# An antibody Fv against the exodeoxyribonuclease 7 small subunit

The target is the exodeoxyribonuclease 7 small subunit from Methanosarcinales.

Target sequence: MNSDNDKDDINLEDALAELEDITNKIEEGDLSLDESLALFEQGIALTRLCSSKLETARQKIEKLVEDNKTEEMEIE

Starting Fv, with heavy (H:) and light (L:) chains each numbered sequentially: VH: EVKLVESGGGLVQPGGSRKLSCAASGFTFELYGMAWVRQAPGKGPEWVAFIFFSGLLKYYADTVTGRFTISRENAKNTLYLEMSSLRSEDTAMYYCARRAGPGALGWGLDYWGQGTSVTVSS VL: DVVMTQTPLSLPVSLGDQASISCRSSQSVEEFLLINGLHWYLQKPGQSPKLLIYKASNRLSGVPDRFSGSGSGTDFTLKISRVEAEDLGVYFCSQTDFLSSTFGGGTKLEIK

Backbone model:
């Protein structure tokens, strides 16, 4: 239970900033091919963590919308 | 040759503060995530903190959250651990460690320093 | 929280014997997701831990082929086919995800 929440603790804004930094290094870089591939793979991993957190947030928003629709119908 | 050298340990009283440093060389420091890992005498290692490439994204073990701060200066190839509100259970050898090579995912900690000892005792 | 349990705590052997060390995780290791993996470290006396096996079964460069790792899910094994004096020390397993690591308590490989 508690270990399943480690990804929920990631700060999305900071994660996106790290992704931007990785992208800038790859685009501007005089990096070797191996260095570029290493950054790219780490960016993919970070992207997956961000996507997981965004999906969790989307599900919460959809639940709130569903609850709001149910509440509105019950009032009438 | 990848080299990680920790410094800043020593004897400290409970409630005190200490800042550890780790000098990195032999690799492009800003391309790697870094970690602090500690090991109490006679026990297994305990991961303490992790920091991403630019130093913005950080994550801490529950045992140190709110008391320890990890940071890095990429221009100086240096990793830091600021420790405050120290307790006797923080007594350990503190290691600086690098995340393994390409794709750092699931590769573990491939290089460790020799450690710096922190003893919290009255 | 992930808990890593190693057995045995101490493993006395004679040189040339086969040694087998077990590691059990409280949560499944999902290596194909690129998020976490199971690793083995060796800590020789007076030294820091060193990575030996990554992602359950892959030997780091320079690790002799007498070391082999196996397992999946929650149960993992490190085997040493013919123990040599340089293999003595404490072995730790670790489950690592992108943000953190959890280590086992260790298995001391020592001479009878």
């Amino acid at each position: 239970m508690n270990s399943d929440n480690d990804k929920d603790d990631i700060n999305l804004e900071d994660a996106l900033a790290e992704l931007e930094d990785i992208t800038n290094k790859i685009e501007e870089g005089d990096l070797s091919l191996d260095e570029s591939l290493a950054l790219f793979e780490q960016g993919i991993a970070l992207t997956r963590l961000c996507s997981s957190k965004l999906e969790t947030a989307r599900q919460k928003i959809e639940k709130l919308v569903e609850d709001n629709k149910t509440e509105e119908m019950e009032i009438e | 040759e990848v080299k990680l050298v920790e410094s800043g340990g020593g004897l400290v009283q409970p409630g005190g503060s200490r800042k550890l440093s780790c000098a990195a060389s032999g690799f492009t420091f800003e391309l790697y995530g870094m970690a602090w890992v500690r090991q109490a005498p006679g026990k297994g290692p305990e991961w303490v903190a992790f920091i991403f490439f630019s130093g913005l994204l950080k994550y801490y073990a529950d045992t140190v959250t709110g008391r320890f701060t990890i940071s890095r200066e990429n221009a100086k190839n240096t990793l830091y651990l600021e420790m405050s509100s120290l307790r006797s259970e923080d007594t350990a050898m503190y290691y600086c460690a690098r995340r393994a090579g390409p794709g750092a995912l699931g590769w573990g900690l491939d290089y460790w320093g020799q450690g710096t000892s922190v003893t919290v005792s009255s | 929280d992930v808990v890593m349990t190693q057995t045995p705590l101490s493993l006395p052997v004679s040189l040339g014997d086969q040694a087998s060390i077990s590691c059990r995780s409280s949560q499944s290791v999902e290596e194909f997701l690129l998020i976490n993996g199971l690793h083995w470290y060796l800590q020789k006396p007076g030294q820091s831990p060193k990575l030996l096996i990554y992602k359950a079964s892959n030997r780091l460069s320079g690790v002799p082929d007498r070391f082999s790792g196996s397992g999946s899910g929650t149960d993992f094994t490190l085997k040493i086919s013919r123990v040599e004096a340089e293999d003595l020390g404490v072995y730790f397993c670790s489950q690592t995800d992108f943000l953190s690591s959890t280590f086992g308590g260790g298995t001391k490989l020592e001479i009878k």

None of these binders has been made or assayed, so every structure and outcome is a computed prediction.

## The heavy-chain loops and CDR-L1

Trial 1 combines H:G55N, L:Q27N and L:I35W, and ranks about level with the start. Neither light-chain position holds a steady contact before or after. In CDR-H2, positions 55 to 57 lose their backbone hydrogen bonds to E18 (unprefixed residues are the target's), while H:F53 gains packing against L39. The start remains the working design.

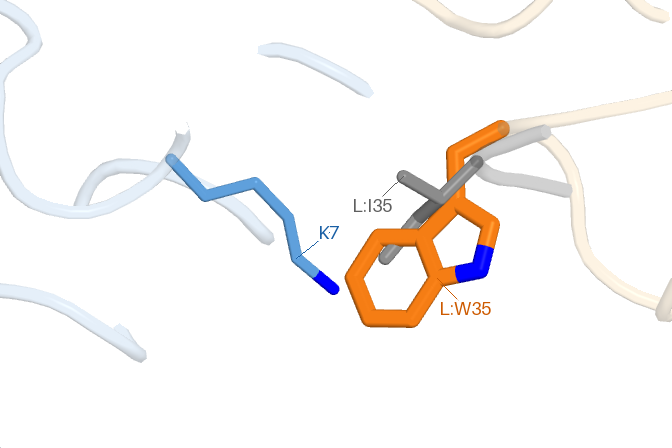
L:I35W is shown with target K7, with the old side chain gray, the new one orange and target residues blue. In every panel, a dashed line is a polar contact in that particular model; the text counts only contacts that most of the models share.

With H:L31D, H:S54K and L:L99R, trial 2 is inferior by the score and is set aside. Originally H:L31 rests against E35 and L39, H:S54 hydrogen-bonds to E18, and L:L99 meets I10. The variant cannot be placed reliably. Charges replacing two leucines may be poorly accommodated, especially an aspartate beside E35.

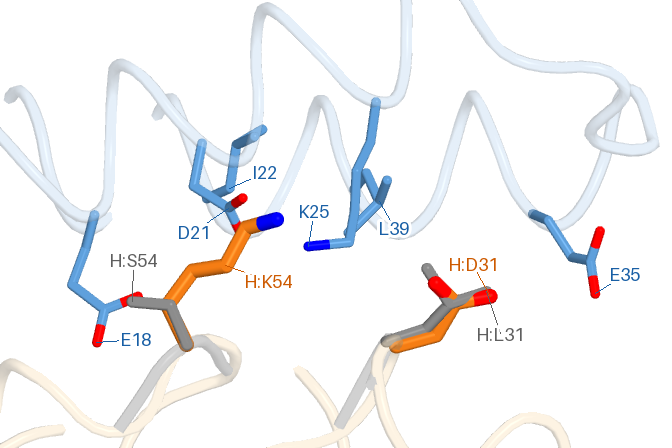
H:L31D and H:S54K are overlaid on the earlier pose, among target E18, D21, I22, K25, E35 and L39.

Trial 3 introduces H:L31F, H:G103D and L:L33F, with little change in rank. H:F31 reaches K25 and target L31 but gives up L39 and a backbone hydrogen bond to Q42. In CDR-H3, position 103 loses its backbone bond to E41, while L:F33 packs against R48, which the leucine only grazed. Gains and losses may cancel, and nothing is kept.

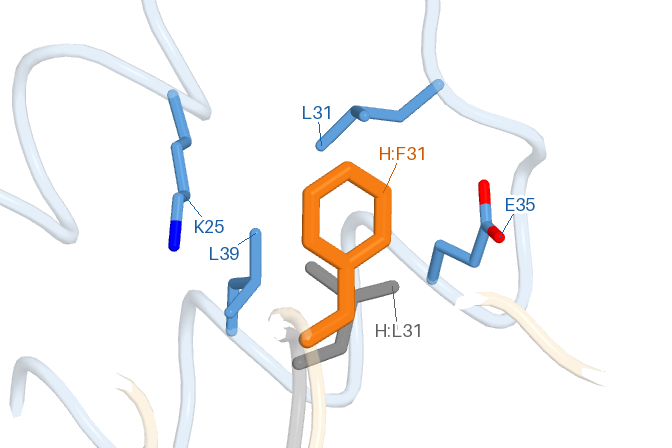
H:L31F is shown with target K25, L31, E35 and L39.

Trial 4, H:G55A with L:I35Q, is roughly equal by the score and is not adopted. The glycine's backbone bond to E18 fades to a faint contact, and L:Q35 merely brushes R48. As in trial 1, that bond appears dispensable.

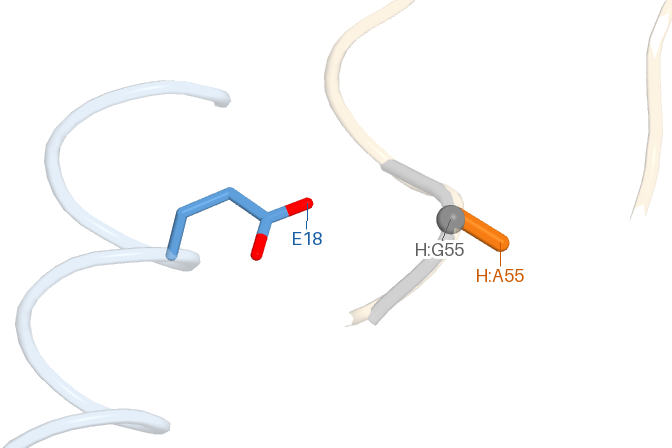
H:G55A is shown beside target E18.

## CDR-H2 and its neighbours around E18

The swaps H:S54A, H:L56N and L:N36R rank higher in trial 5, and all three enter the working design. H:A54 loses the serine's side-chain bond to E18 but retains the backbone bond and the packing against D21. H:N56 keeps the leucine's contacts with D14 and E18 and adds A17. A polar amide may suit this acidic surface better than leucine does. Position L:36 has no steady contact in either form, and no swap can be credited individually.

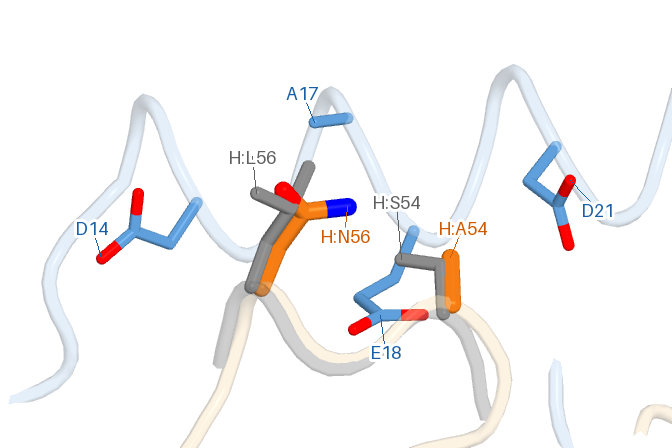
H:L56N and H:S54A are shown with target D14, A17, E18 and D21.

Trial 6 makes H:F52L, H:L57H and H:Y59D, and ranks far lower. In the working design, which stands, H:F52 lies against E18, H:L57 spans I10, D14, A15 and E18, and H:Y59 also covers I10. No dependable pose emerges for the variant, perhaps partly because both partners of the nonpolar I10 become more polar.

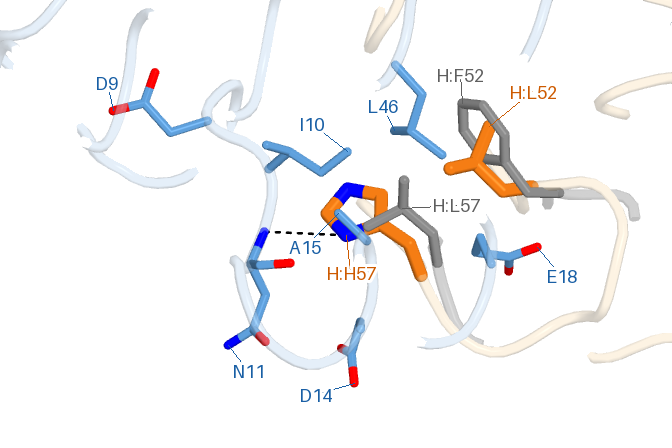
H:L57H and H:F52L are shown with target D9, I10, N11, D14, A15, E18 and L46.

H:F52K, H:L57Q and L:L34W, in trial 7, are far inferior by the score and are discarded. The same two CDR-H2 residues are replaced, along with a leucine that sits against A45 and R48, and the binding mode is uncertain. Lysine could in principle pair with E18, but any such benefit does not rescue this combination.

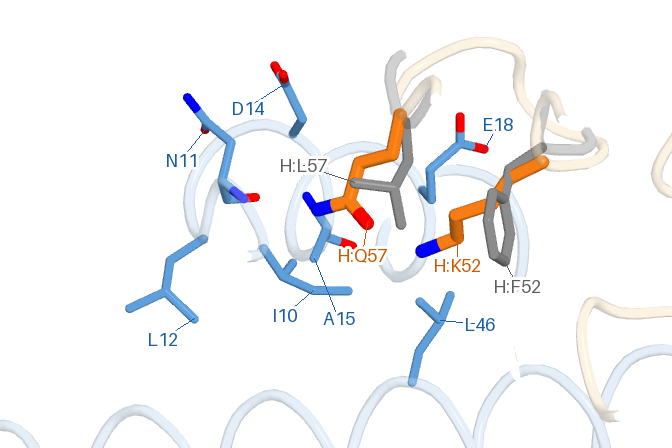
H:L57Q and H:F52K are overlaid on the earlier pose, near target I10, N11, L12, D14, A15, E18 and L46.

Trial 8 pairs H:L31I with H:F53A and is superior by the score, so both are carried forward. H:I31 preserves packing against target L31, E35 and L39 and restores the backbone bond to Q42. H:A53 gives up the phenylalanine's contacts with I22 and Q42 and its backbone bond to E18, and L:L34 leaves A45. The pose shifts, which may matter, since the contacts alone do not explain the gain.

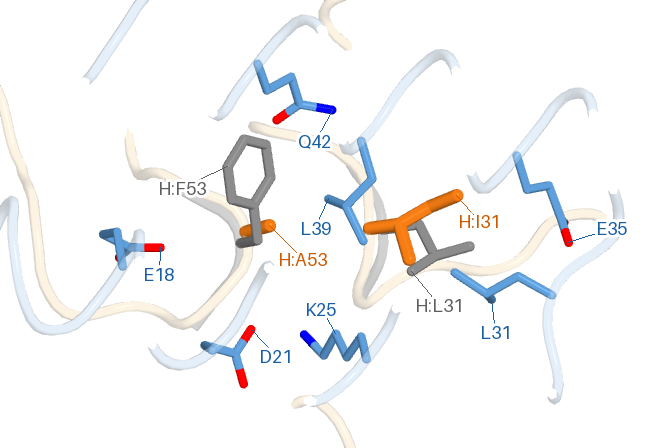
H:L31I and H:F53A are shown among target E18, D21, K25, L31, E35, L39 and Q42.

In trial 9, H:T28I and H:A54G leave the rank essentially unchanged and are not retained. Lacking a hydroxyl, H:I28 loses the hydrogen bond to E35 and only skims E35 and target L31. H:G54 still bonds to E18 through its backbone but no longer packs against D21. Neither lost contact seems essential.

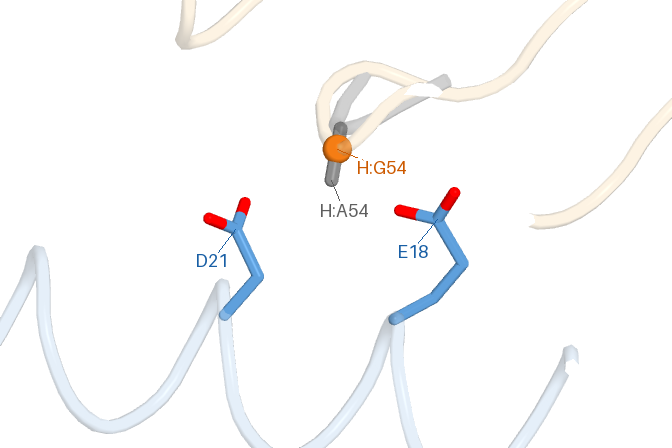
H:A54G is shown with target E18 and D21.

Trial 10 makes the single swap H:A53W, which ranks higher and joins the working design. Where alanine scarcely reached E18, tryptophan hydrogen-bonds to both its side chain and its backbone, and packs against E18, I22, L39, Q42, G43 and L46. The indole plausibly fills a largely nonpolar hollow between helices, with G43 leaving room for it. Size may not be the whole explanation, since phenylalanine was lost in a favorable pair of swaps; unlike that ring, indole can also donate a hydrogen bond.

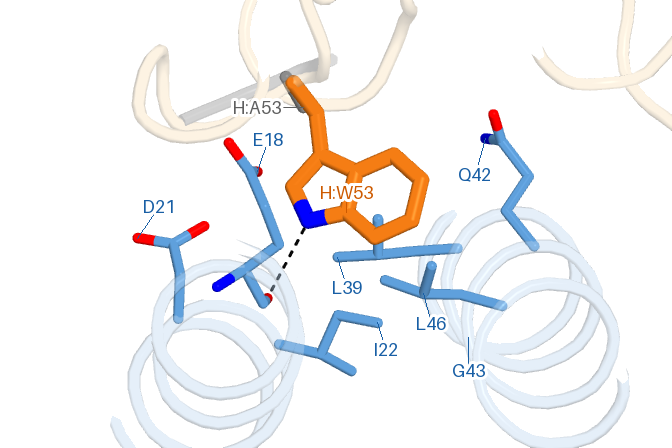
H:A53W is shown with target E18, D21, I22, L39, Q42, G43 and L46.

## The light chain and the surface around L46

Trial 11, comprising H:F52L, L:F98S and L:L99Q, ranks lower and is dropped. H:L52 still meets E18 and L46, and L:Q99 still meets L49. In CDR-L3, however, L:S98 barely reaches L49, whereas the phenylalanine covered A45, L46 and L49. H:Y59 also leaves I10, and H:W107 leaves Q42. Uncovering the nonpolar patch is a likely cost, though it is not tested separately.

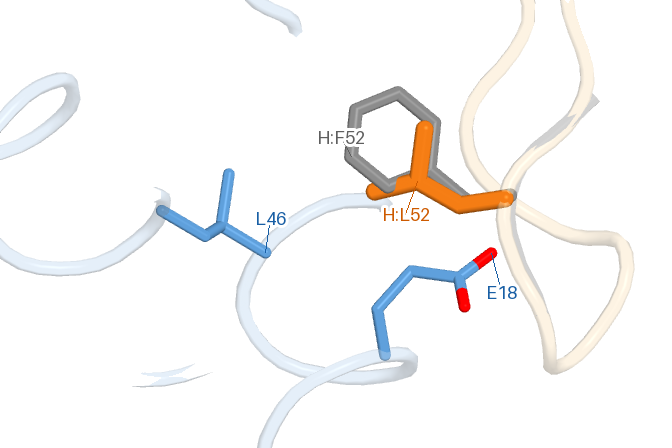
H:F52L is shown with target E18 and L46.

L:F32D alone, in trial 12, makes no real difference by the score and is not kept. Neither side chain at this CDR-L1 position engages the target steadily, which probably explains the tolerance. Elsewhere, H:Y60 gains a backbone hydrogen bond to N5.

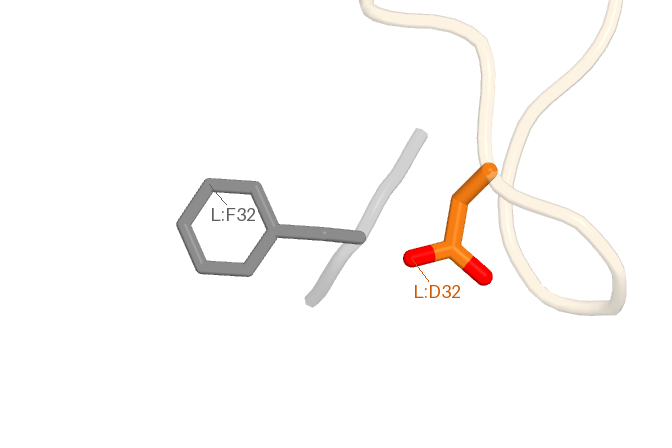
L:F32D is shown with the old binder overlaid on the new pose, and no target residue lies close enough to be drawn.

Trial 13 brings together H:E30R, H:R99S and L:F98Y, and falls far lower in rank, leaving the working design as it is. The new complex is too uncertain to interpret. Arginine replaces a glutamate lying against K25 and may repel that lysine, while tyrosine brings a hydroxyl to the patch of A45, L46 and L49. H:R99 has no steady target contact but might support CDR-H3.

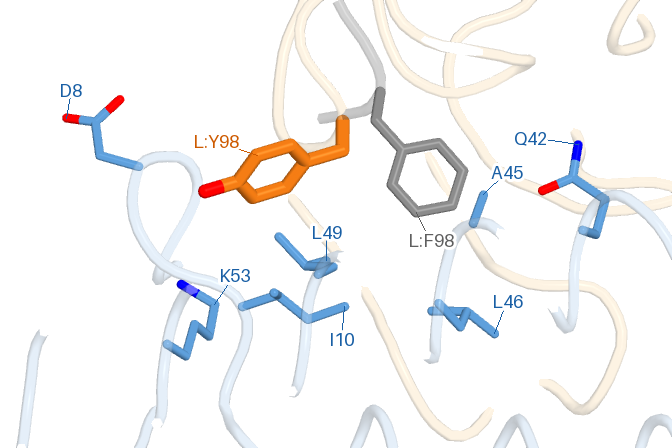
L:F98Y is shown with target D8, I10, Q42, A45, L46, L49 and K53.

H:F52S with L:I35L makes trial 14 far inferior by the score, and neither is kept. H:S52 and H:N56 gain hydrogen bonds to E18, L:L35 packs against L49, and H:E30 trades its backbone bond to K25 for a salt bridge. Yet both position 52 and H:W53 lose L46, and the tryptophan's bonding to E18 is rearranged. The new polar contacts apparently cannot replace the packing on L46.

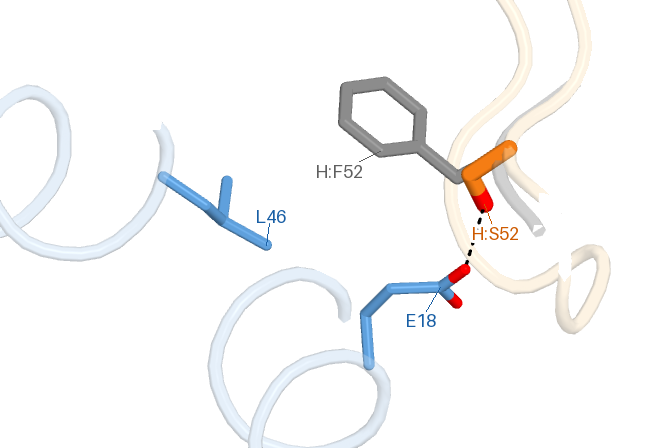
H:F52S is shown with target E18 and L46.

## CDR-H3 and the loop around I10

Trial 15 tests H:G101P, which ranks about the same and is not adopted. The glycine has no steady contact, whereas proline rests against A38 and Q42. Extra packing here brings no evident predicted benefit.

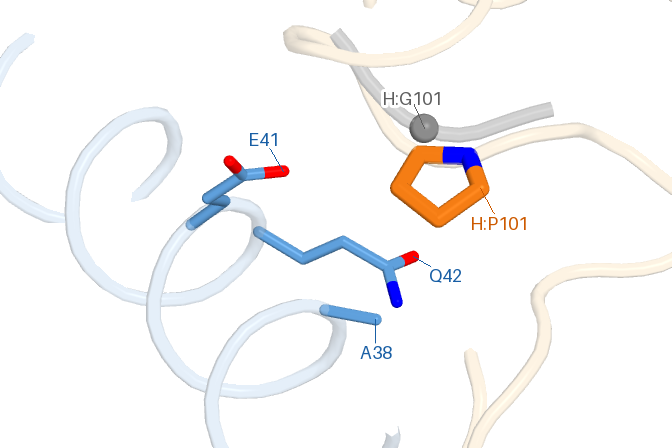
H:G101P is shown with target A38, E41 and Q42.

For H:Y59R, in trial 16, the score is comparable, and the tyrosine stays. Packing against I10 gives way to a hydrogen bond with the backbone of D9, suggesting that this loop accepts either kind of contact.

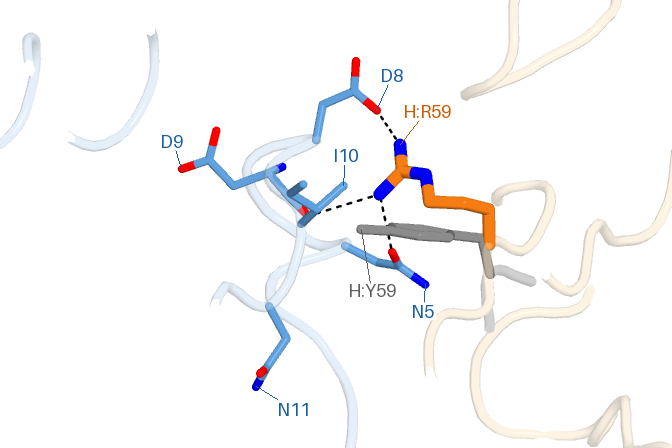
H:Y59R is shown with target N5, D8, D9, I10 and N11.

## The interface as a whole

The best design is that of trial 10, which differs from the start by H:L31I, H:F53W, H:S54A, H:L56N and L:N36R. It ranks far higher than the start, and its interface is predicted with moderate confidence.

Its sequence is: VH: EVKLVESGGGLVQPGGSRKLSCAASGFTFEIYGMAWVRQAPGKGPEWVAFIFWAGNLKYYADTVTGRFTISRENAKNTLYLEMSSLRSEDTAMYYCARRAGPGALGWGLDYWGQGTSVTVSS VL: DVVMTQTPLSLPVSLGDQASISCRSSQSVEEFLLIRGLHWYLQKPGQSPKLLIYKASNRLSGVPDRFSGSGSGTDFTLKISRVEAEDLGVYFCSQTDFLSSTFGGGTKLEIK

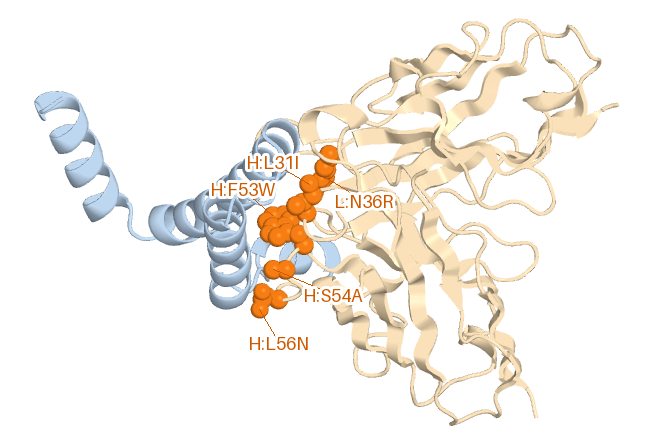
The final complex is shown with the target pale blue, the binder pale orange and the side chains that differ from the start as orange spheres.

The predictions favor a binder that surrounds E18 with CDR-H2 and covers the neighbouring nonpolar surface. Tryptophan at H:53, the only gain isolated to a single swap, does both. Backbone groups from H:54 to H:57 also bond to E18, with a small residue at H:54, asparagine at H:56 and leucine at H:57 reaching I10 and A15. Phenylalanines at H:52 and L:98 cover L46 and its surroundings. On the flank, isoleucine at H:31 fits against target L31 and L39, and glutamate at H:30 lies against K25.

The predictions argue against replacing H:F52, H:L57 or L:F98: every variant that does so ranks lower, although each carries other swaps too. Placing charges at H:31, H:54 and L:99 together is also disfavored, as is trading the packing on L46 for polar contacts. H:28, H:55, H:59, H:101 and L:32 tolerate the swaps tried, but offer no predicted gain.